# An antibody Fv against the DNA-binding protein Tneu_1679

The target is Tneu_1679 from Pyrobaculum neutrophilum: MAEGGYEDRELEELRRKKLEELQKKAELERQAQIAAAQRRIALKKILTPAALARLDNIRVVRPELAEALEQQLIALASSGRVRVPIDEDTLKEILEAVYSQSKREYRFRL

The starting binder, with its heavy (HC) and light (LC) chains each numbered sequentially: VH: EVQLVQSGAEVKKPGSSVKVSCKASGGTFRLYDISWVRQAPGQGLEWMGVIYAGSGTTNYAQKFQGRVTITADESTSTAYMELSSLRSEDTAVYYCARELYFGVGAGGLGYWGQGTLVTVSS VL: NFMLTQPHSVSESPGKTVTISCTRSSGSIGSDDVQWYQQRPGSAPTTVIYDDDKRPSGVPDRFSGSIDSSSNSASLTISGLKTEDEADYYCQSEDESLRILVFGGGTKLTVL

Co-folded model of the target and the binder:
Amino acid sequence: MAEGGYEDRELEELRRKKLEELQKKAELERQAQIAAAQRRIALKKILTPAALARLDNIRVVRPELAEALEQQLIALASSGRVRVPIDEDTLKEILEAVYSQSKREYRFRL
Amino acid sequence: EVQLVQSGAEVKKPGSSVKVSCKASGGTFRLYDISWVRQAPGQGLEWMGVIYAGSGTTNYAQKFQGRVTITADESTSTAYMELSSLRSEDTAVYYCARELYFGVGAGGLGYWGQGTLVTVSS
Amino acid sequence: NFMLTQPHSVSESPGKTVTISCTRSSGSIGSDDVQWYQQRPGSAPTTVIYDDDKRPSGVPDRFSGSIDSSSNSASLTISGLKTEDEADYYCQSEDESLRILVFGGGTKLTVL
């Protein structure tokens, strides 16, 4: 085995590992995009346009809070626990309840 | 402050019905679940059912399906539990309870009414 | 659906530590949050532990909750026992498939 042959095998292995990393990263990004699109479709069905706009404003300032709220609102609606569509006044009251819970150190579960 | 105030004790004959009220204050009524739990003398806690006050959707324990009706009146912030076809075994303290924090079953039953004794005797 | 089994009674001396178990009959104890309630005679229950291991405001830190997946159980541990801790204790979880609440049978704690 010449020295060039050894380098060719190492280069091939590095290229293979890089391709696997890129494929895994692309799949994760694709899954995230699909999940976000599904959440948006669900949110449009369960929120009034004014409530959705308020949630979108929260997403700009507090993206992790908005994502947690989205998941919990979808869960509440799918379980039949809240009247749909959720209007802006109801969303404001939910936010006030969540904020009050955080100050009391209760775990919120939206 | 969250408070749940129940109607007073009742004495009932077998075969009749009872309706217990539970007035909630200190929170937004339509956001929270209200459960009903009973406790026979010297016995443990027994969950009867729940109402999701905002939607009016209910779910009942199988044991009480067909005999229990849980309702809510958002305008008065009051939940009701009606139990029909009473028997002596239905003698118990009946509690209403609200979930601890906003969510789906959040923190279990965090706020309890004072209880309503229902005695079923001939 | 599943059941939650508690010992009927436990006793221990003031200042000592007691543990009350709550064993789930089917499915994983970790699948659904566990609550613990204290009930003194003639009173409504009150929450001492929620969401497995959290204390509501006003509950002393000598009350703790834990989950043991190997025994499929939850535990309430009360350290530094006081005579006012004498009460009935109930665990509770949710059967998510039936959307019902499940209570344990209750444990009478006697402080001798």
């Amino acid at each position: 085995m010449a020295e060039g042959g050894y380098e060719d095998r190492e280069l091939e292995e590095l290229r293979r590992k890089k391709l696997e990393e890129l494929q895994k990263k692309a799949e994760l990004e694709r899954q995230a995009q699909i999940a976000a699109a599904q959440r948006r479709i669900a949110l449009k069905k369960i929120l009034t346009p004014a409530a959705l706009a308020r949630l979108d404003n929260i997403r700009v300032v507090r993206p992790e809070l908005a994502e947690a709220l989205e998941q919990q609102l979808i869960a509440l609606a799918s379980s039949g626990r809240v009247r749909v569509p959720i209007d802006e006044d109801t969303l404001k009251e939910i936010l006030e309840a969540v904020y009050s819970q955080s100050k009391r150190e209760y775990r919120f579960r939206l | 402050e969250v408070q749940l105030v129940q109607s007073g004790a009742e004495v009932k004959k077998p075969g009749s019905s009872v309706k217990v009220s539970c007035k909630a204050s200190g929170g937004t009524f339509r956001l929270y679940d209200i459960s009903w739990v009973r406790q026979a003398p010297g016995q443990g806690l027994e969950w009867m059912g729940v109402i999701y006050a905002g939607s009016g959707t209910t779910n009942y324990a199988q044991k009480f399906q067909g005999r229990v009706t849980i309702t809510a009146d958002e305008s008065t912030s009051t939940a009701y539990m009606e139990l029909s076809s009473l028997r002596s075994e239905d003698t118990a303290v009946y509690y209403c309870a609200r979930e601890l924090y906003f969510g789906v079953g959040a923190g279990g039953l965090g706020y309890w009414g004072q209880g309503t004794l229902v005695t079923v005797s001939s | 659906n599943f059941m939650l089994t508690q010992p009927h009674s436990v006793s221990e001396s003031p200042g000592k530590t007691v543990t009350i178990s709550c064993t789930r009959s089917s499915g994983s104890i970790g699948s659904d949050d566990v609550q613990w309630y204290q009930q003194r005679p003639g009173s409504a229950p009150t929450t001492v532990i929620y969401d497995d291991d959290k204390r509501p405001s006003g509950v002393p830190d000598r009350f703790s909750g834990s989950i043991d997946s190997s025994s499929n159980s939850a535990s309430l541990t009360i350290s530094g026992l006081k005579t006012e801790d004498e009460a009935d204790y109930y665990c509770q979880s949710e059967d998510e498939s039936l959307r019902i609440l499940v209570f344990g049978g209750g444990t009478k704690l006697t402080v001798l």

All structures and binding outcomes here are computed predictions, with no measured affinities behind them.

## 1. HC position 28

Changing T to S at HC position 28, in CDR-H1, is predicted to be slightly beneficial. Threonine rests against target E93, which the smaller serine only grazes, and LC K54 loses contact with target R107. These losses do not explain the gain. The candidate becomes the reference, the best design so far, on which further changes are made.

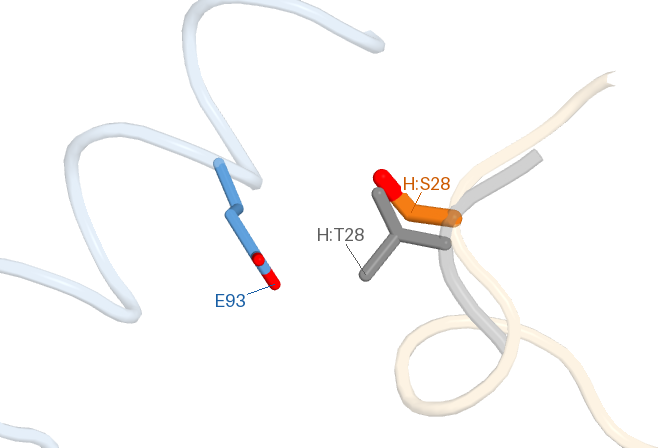
T to S at HC position 28 beside target E93, with the old side chain gray, the new one orange and target residues blue. The close-ups each come from a single predicted structure, whose polar contacts are dashed; the discussion ignores those that don't recur across predictions.

## 2. HC position 31

L to Y at HC position 31, in CDR-H1, is predicted to be strongly deleterious. Leucine lies against E93 and I94 on a target helix, whereas the tyrosine candidate cannot be placed reliably. This surface may suit a compact aliphatic group better than a long aromatic one.

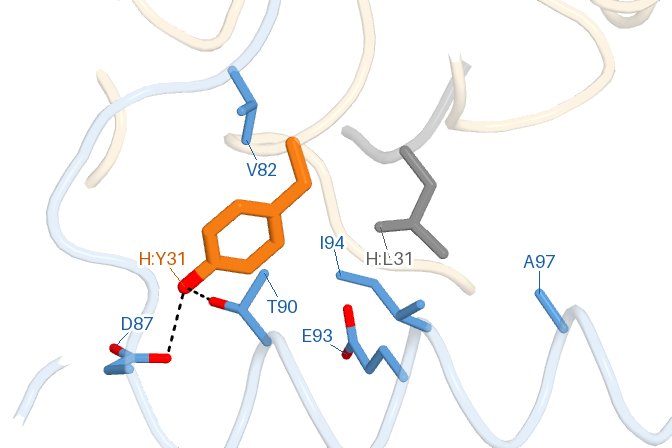
L to Y at HC position 31, with target T90, E93, I94 and A97.

## 3. LC position 50

The prediction for Y to E at LC framework position 50 is deleterious. Tyrosine has no steady partner in the reference, while glutamate forms a salt bridge with target R104. Elsewhere, HC V104 loses its packing against target L76 and R81, suggesting that the new ion pair comes at the expense of the fit of CDR-H3.

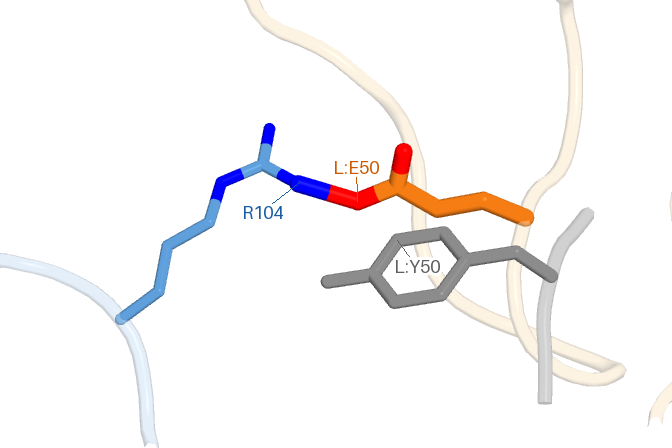
Y to E at LC position 50, with target R104.

## 4. HC positions 31 and 33

Together, L to F at HC position 31 and D to Q at HC position 33 are predicted to be deleterious. In the reference, the leucine contacts target E93 and I94, and the aspartate pairs with target R81. The candidate has no trustworthy binding geometry, and the effects of these CDR-H1 changes cannot be separated.

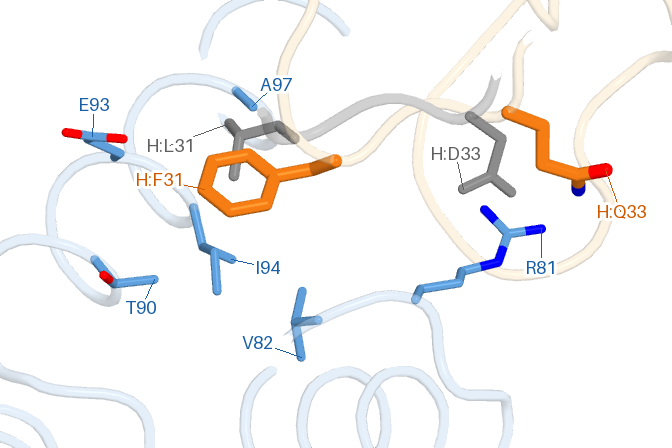
L to F at HC position 31 and D to Q at HC position 33, with target R81, E93 and I94.

## 5. HC positions 55 and 102

Combining S to L at HC position 55 with F to L at HC position 102 is predicted to be strongly deleterious. The CDR-H2 serine hydrogen-bonds to the backbone of target G80, and the CDR-H3 phenylalanine lies against target Q72, L76 and I94. No dependable complex emerges for the candidate. Losing the hydroxyl, the broad ring or both could be responsible.

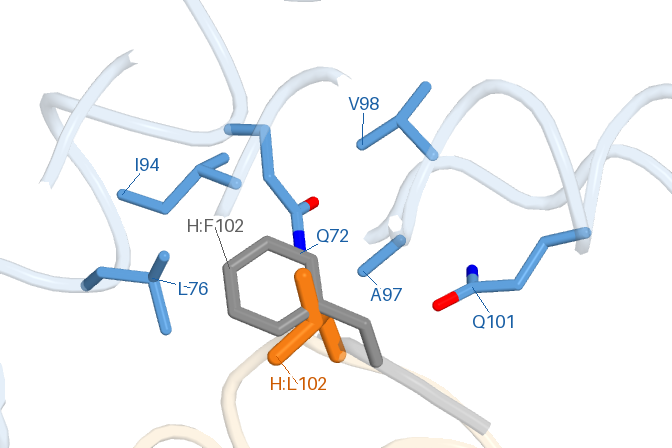
F to L at HC position 102, with target Q72, L76, I94 and Q101.

## 6. HC positions 33 and 106

D to A at HC position 33 and A to P at HC position 106 are jointly predicted to be beneficial. Alanine gives up the salt bridge to target R81, but that residue gains hydrogen bonds with HC L31 and HC S55. Proline brushes target R109, where the old alanine had no steady contact.

Removing the aspartate may let target R81 settle differently, and proline may stiffen CDR-H3, although neither change is tested alone. Both enter the reference.

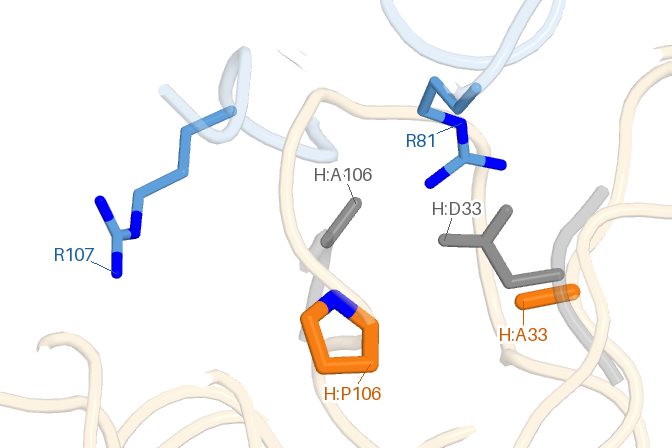
D to A at HC position 33 and A to P at HC position 106, with target R81 and R107.

## 7. HC position 31 and LC position 50

L to D at HC position 31, made with Y to I at LC position 50, is predicted to be strongly deleterious. In the reference, the leucine meets target E93 and I94, and the tyrosine now meets target Y106. The candidate's placement is uncertain. A carboxylate near target E93 could be repelled, but the loss of the aromatic ring may also matter.

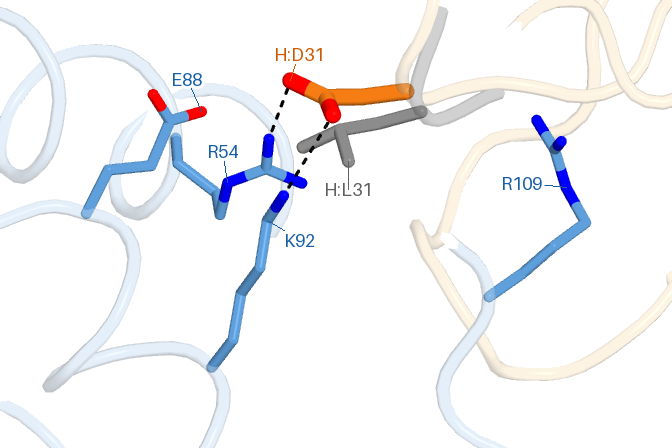
L to D at HC position 31, with the old binder laid onto the new pose and target R54, E88, K92 and R109 drawn.

## 8. HC positions 30 and 105

For R to L at HC position 30 with G to D at HC position 105, the predicted effect is probably deleterious. Leucine in CDR-H1 cannot keep arginine's salt bridge to target E93 or its hydrogen bond to target T90. In CDR-H3, aspartate touches target L110 but lacks glycine's backbone hydrogen bonds to target R81 and R109. Either loss could outweigh the new contacts made elsewhere with target R104.

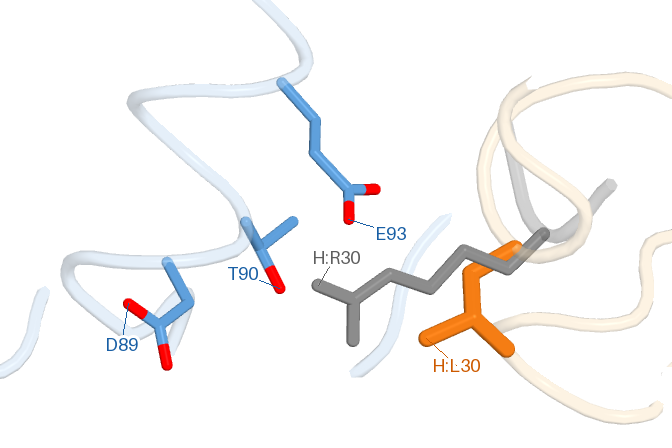
R to L at HC position 30, with target D89, T90 and E93.

## 9. HC position 57

T to N at HC position 57, in CDR-H2, is predicted to be deleterious, with some doubt. Both residues hydrogen-bond to the backbone of target G80, so the local contact offers no explanation. Farther away, HC Y101 and HC F102 exchange their contacts with target Q101 for others, possibly a poorer arrangement.

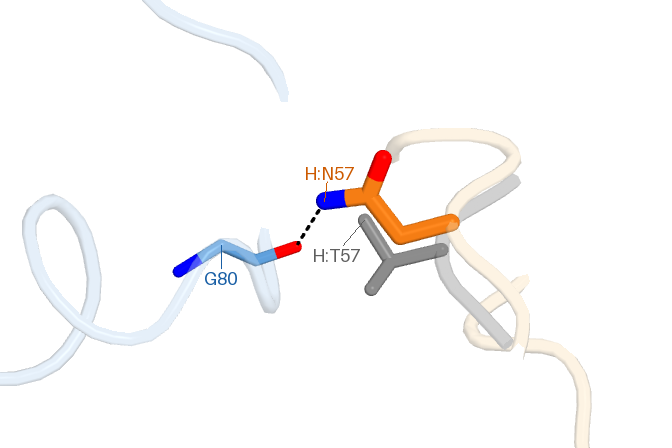
T to N at HC position 57, with target G80.

## 10. LC position 96

Changing E to S at LC position 96, in CDR-L3, is predicted to be beneficial. Glutamate only skims target L110 and serine has no lasting partner, so direct contacts explain little. One possibility is that removing a negative charge helps near the target's hydrophobic final residue and its terminal carboxylate. The serine is carried forward.

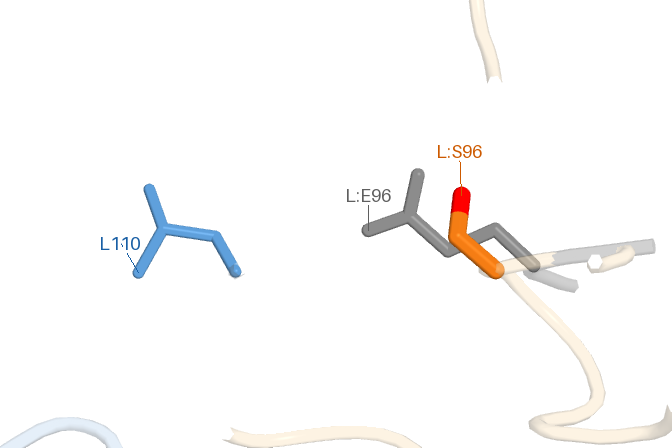
E to S at LC position 96, with target L110.

## 11. HC position 52

Y to Q at HC position 52, in CDR-H2, is predicted to be deleterious. Packing against target R81 gives way to a hydrogen bond, while HC S55 and HC T57 lose bonds to the backbone of target R81 and G80, respectively. An aromatic face seems to support this arginine better than a flexible amide does.

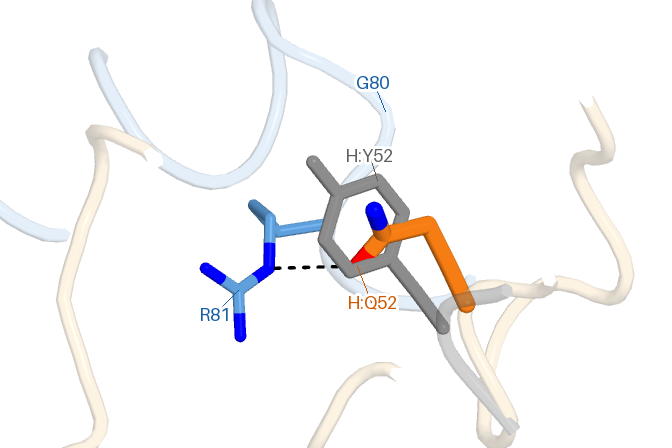
Y to Q at HC position 52, with target G80 and R81.

## 12. HC position 55

With S to D at HC position 55, the prediction is strongly deleterious. Serine hydrogen-bonds to the backbone of target G80 and R81 and touches target V82. The aspartate candidate has no reliable placement. A carboxylate cannot donate hydrogen bonds as a hydroxyl does and is costly to remove from water, which may explain the penalty.

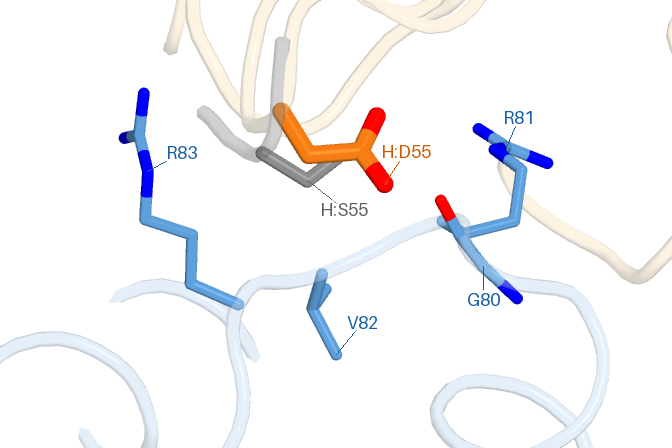
S to D at HC position 55, with target G80, R81, V82 and R83.

## 13. HC position 101

Y to D at HC position 101, in CDR-H3, is predicted to be neutral. Aspartate keeps the contact with target Q101 and the backbone hydrogen bond to target R109, but loses the ring's packing against target Y106 and R109. A new salt bridge between LC E94 and target R109 may compensate. The reference retains tyrosine.

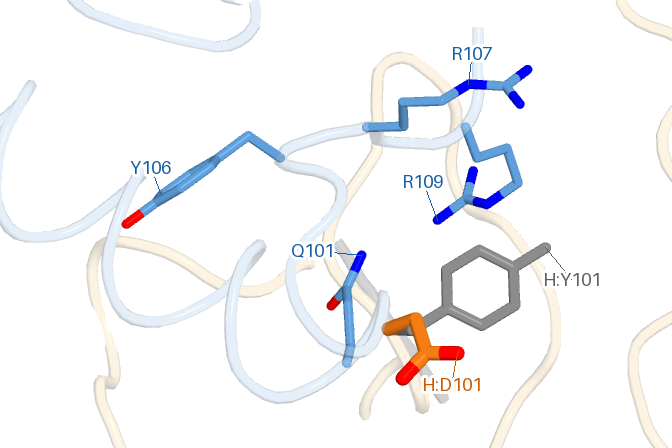
Y to D at HC position 101, with target Q101, Y106, R107 and R109.

## 14. HC position 55

On its own, S to L at HC position 55 is predicted to be deleterious. Leucine lies along target R81, V82 and R83 but cannot make serine's hydrogen bonds. HC G54 also loses its bond to target R83, and HC R30 its bond to target T90. The added nonpolar contact apparently does not repay these losses.

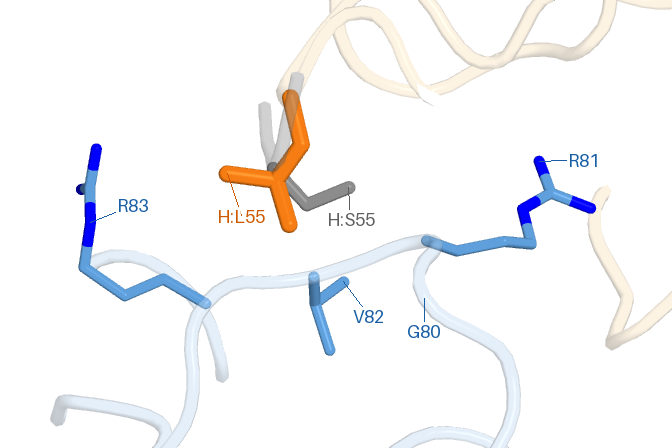
S to L at HC position 55, with target G80, R81, V82 and R83.

## 15. LC position 94

The predicted effect of E to S at LC position 94, in CDR-L3, is neutral. Glutamate makes only glancing contact with target R109 in the reference, and serine makes none that persists, consistent with a peripheral role here. The change is not kept.

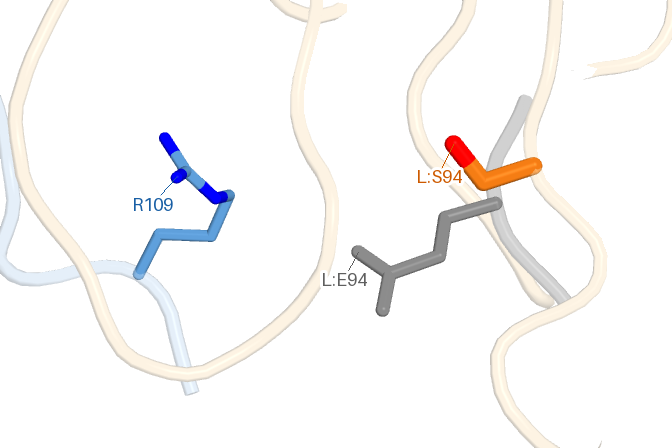
E to S at LC position 94, with target R109.

## 16. HC positions 33 and 106

A to D at HC position 33 with P to A at HC position 106 is predicted to be strongly deleterious. This reversal of candidate 6 restores the aspartate's salt bridge to target R81, which in turn loses its salt bridge with HC E99 and its hydrogen bonds with HC L31 and HC S55. The wider network appears to be worth more than the restored ion pair, though the two changes again act together.

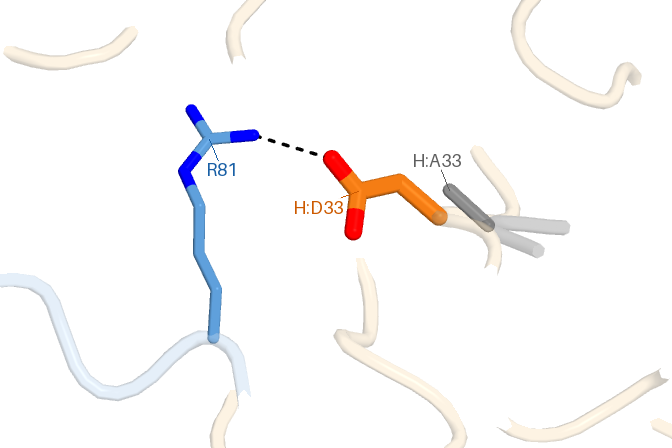
A to D at HC position 33, with target R81.

## 17. HC position 105 and LC position 99

G to E at HC position 105 and R to I at LC position 99 are together predicted to be neutral. Glycine's backbone hydrogen bonds to target R81 and R109 disappear, as does the CDR-L3 arginine's bond to the backbone of target L110. New packing elsewhere, against target G80, E93 and R107, may offset this. The reference stands.

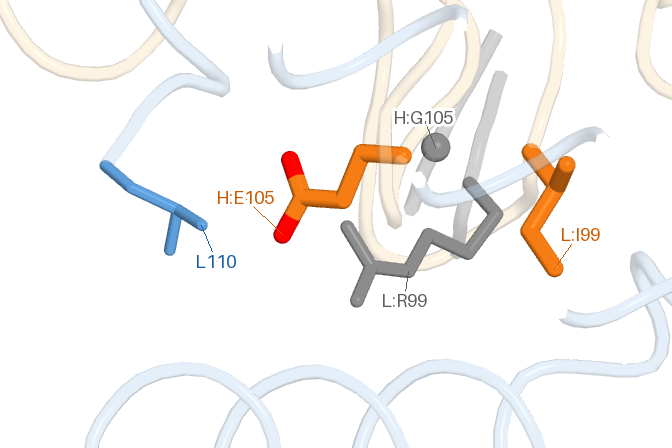
G to E at HC position 105 and R to I at LC position 99, with target L110.

## 18. HC position 55

S to W at HC position 55 is predicted to be slightly deleterious. Serine's bonds to target G80 and R81 are lost, but tryptophan spreads over target V82, R83 and T90, and its backbone hydrogen-bonds to target R83. This partial recovery may explain why it costs less than leucine, and suggests that size alone does not govern the position.

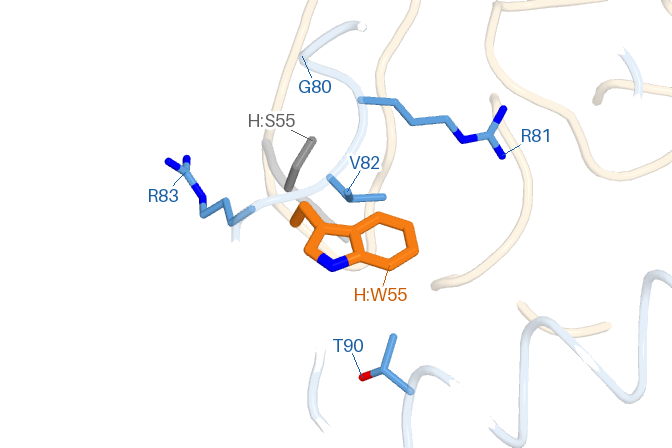
S to W at HC position 55, with target G80, R81, V82, R83 and T90.

## What the target asks of a binder

The best design is candidate 10, which carries HC S28, HC A33, HC P106 and LC S96: VH: EVQLVQSGAEVKKPGSSVKVSCKASGGSFRLYAISWVRQAPGQGLEWMGVIYAGSGTTNYAQKFQGRVTITADESTSTAYMELSSLRSEDTAVYYCARELYFGVGPGGLGYWGQGTLVTVSS VL: NFMLTQPHSVSESPGKTVTISCTRSSGSIGSDDVQWYQQRPGSAPTTVIYDDDKRPSGVPDRFSGSIDSSSNSASLTISGLKTEDEADYYCQSEDSSLRILVFGGGTKLTVL

It is predicted to bind far better than the starting design, and its interface is modelled with moderate confidence.

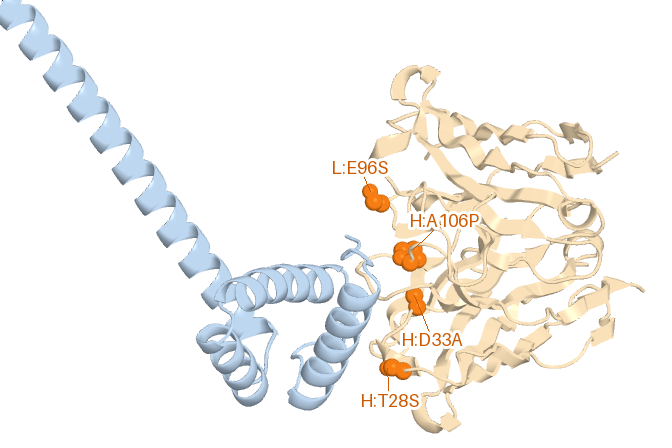
The final complex, with the target pale blue, the binder pale orange and side chains that differ from the start as orange spheres.

The predictions favor a binder that surrounds the target loop from G80 to R83. It offers an aromatic face at HC 52, small hydroxyl groups at HC 55 and probably HC 57, and the carboxylates of HC E99 and HC E74 for target R81 and R83. Alanine at HC 33 with proline at HC 106 is preferred to aspartate with alanine, even though the aspartate forms a salt bridge.

Against the target helices, the modelled interface relies on leucine at HC 31, hydrophobic HC F102 and HC V104, and probably arginine at HC 30 to pair with target E93. Along the target's tail, LC Y50 meets Y106, while LC D33 and LC D51 pair with R107. Serine is favored over glutamate at LC 96, and HC 101 and LC 94 tolerate the changes tried.

The predictions argue against tyrosine at HC 31, glutamine at HC 52, aspartate or leucine at HC 55 and glutamate at LC 50. Phenylalanine and aspartate at HC 31 are also suspect, though seen only in paired changes. Although this site is rich in arginine, adding acidic residues brings no predicted gain in these candidates, and a new salt bridge has to be weighed against the contacts it displaces.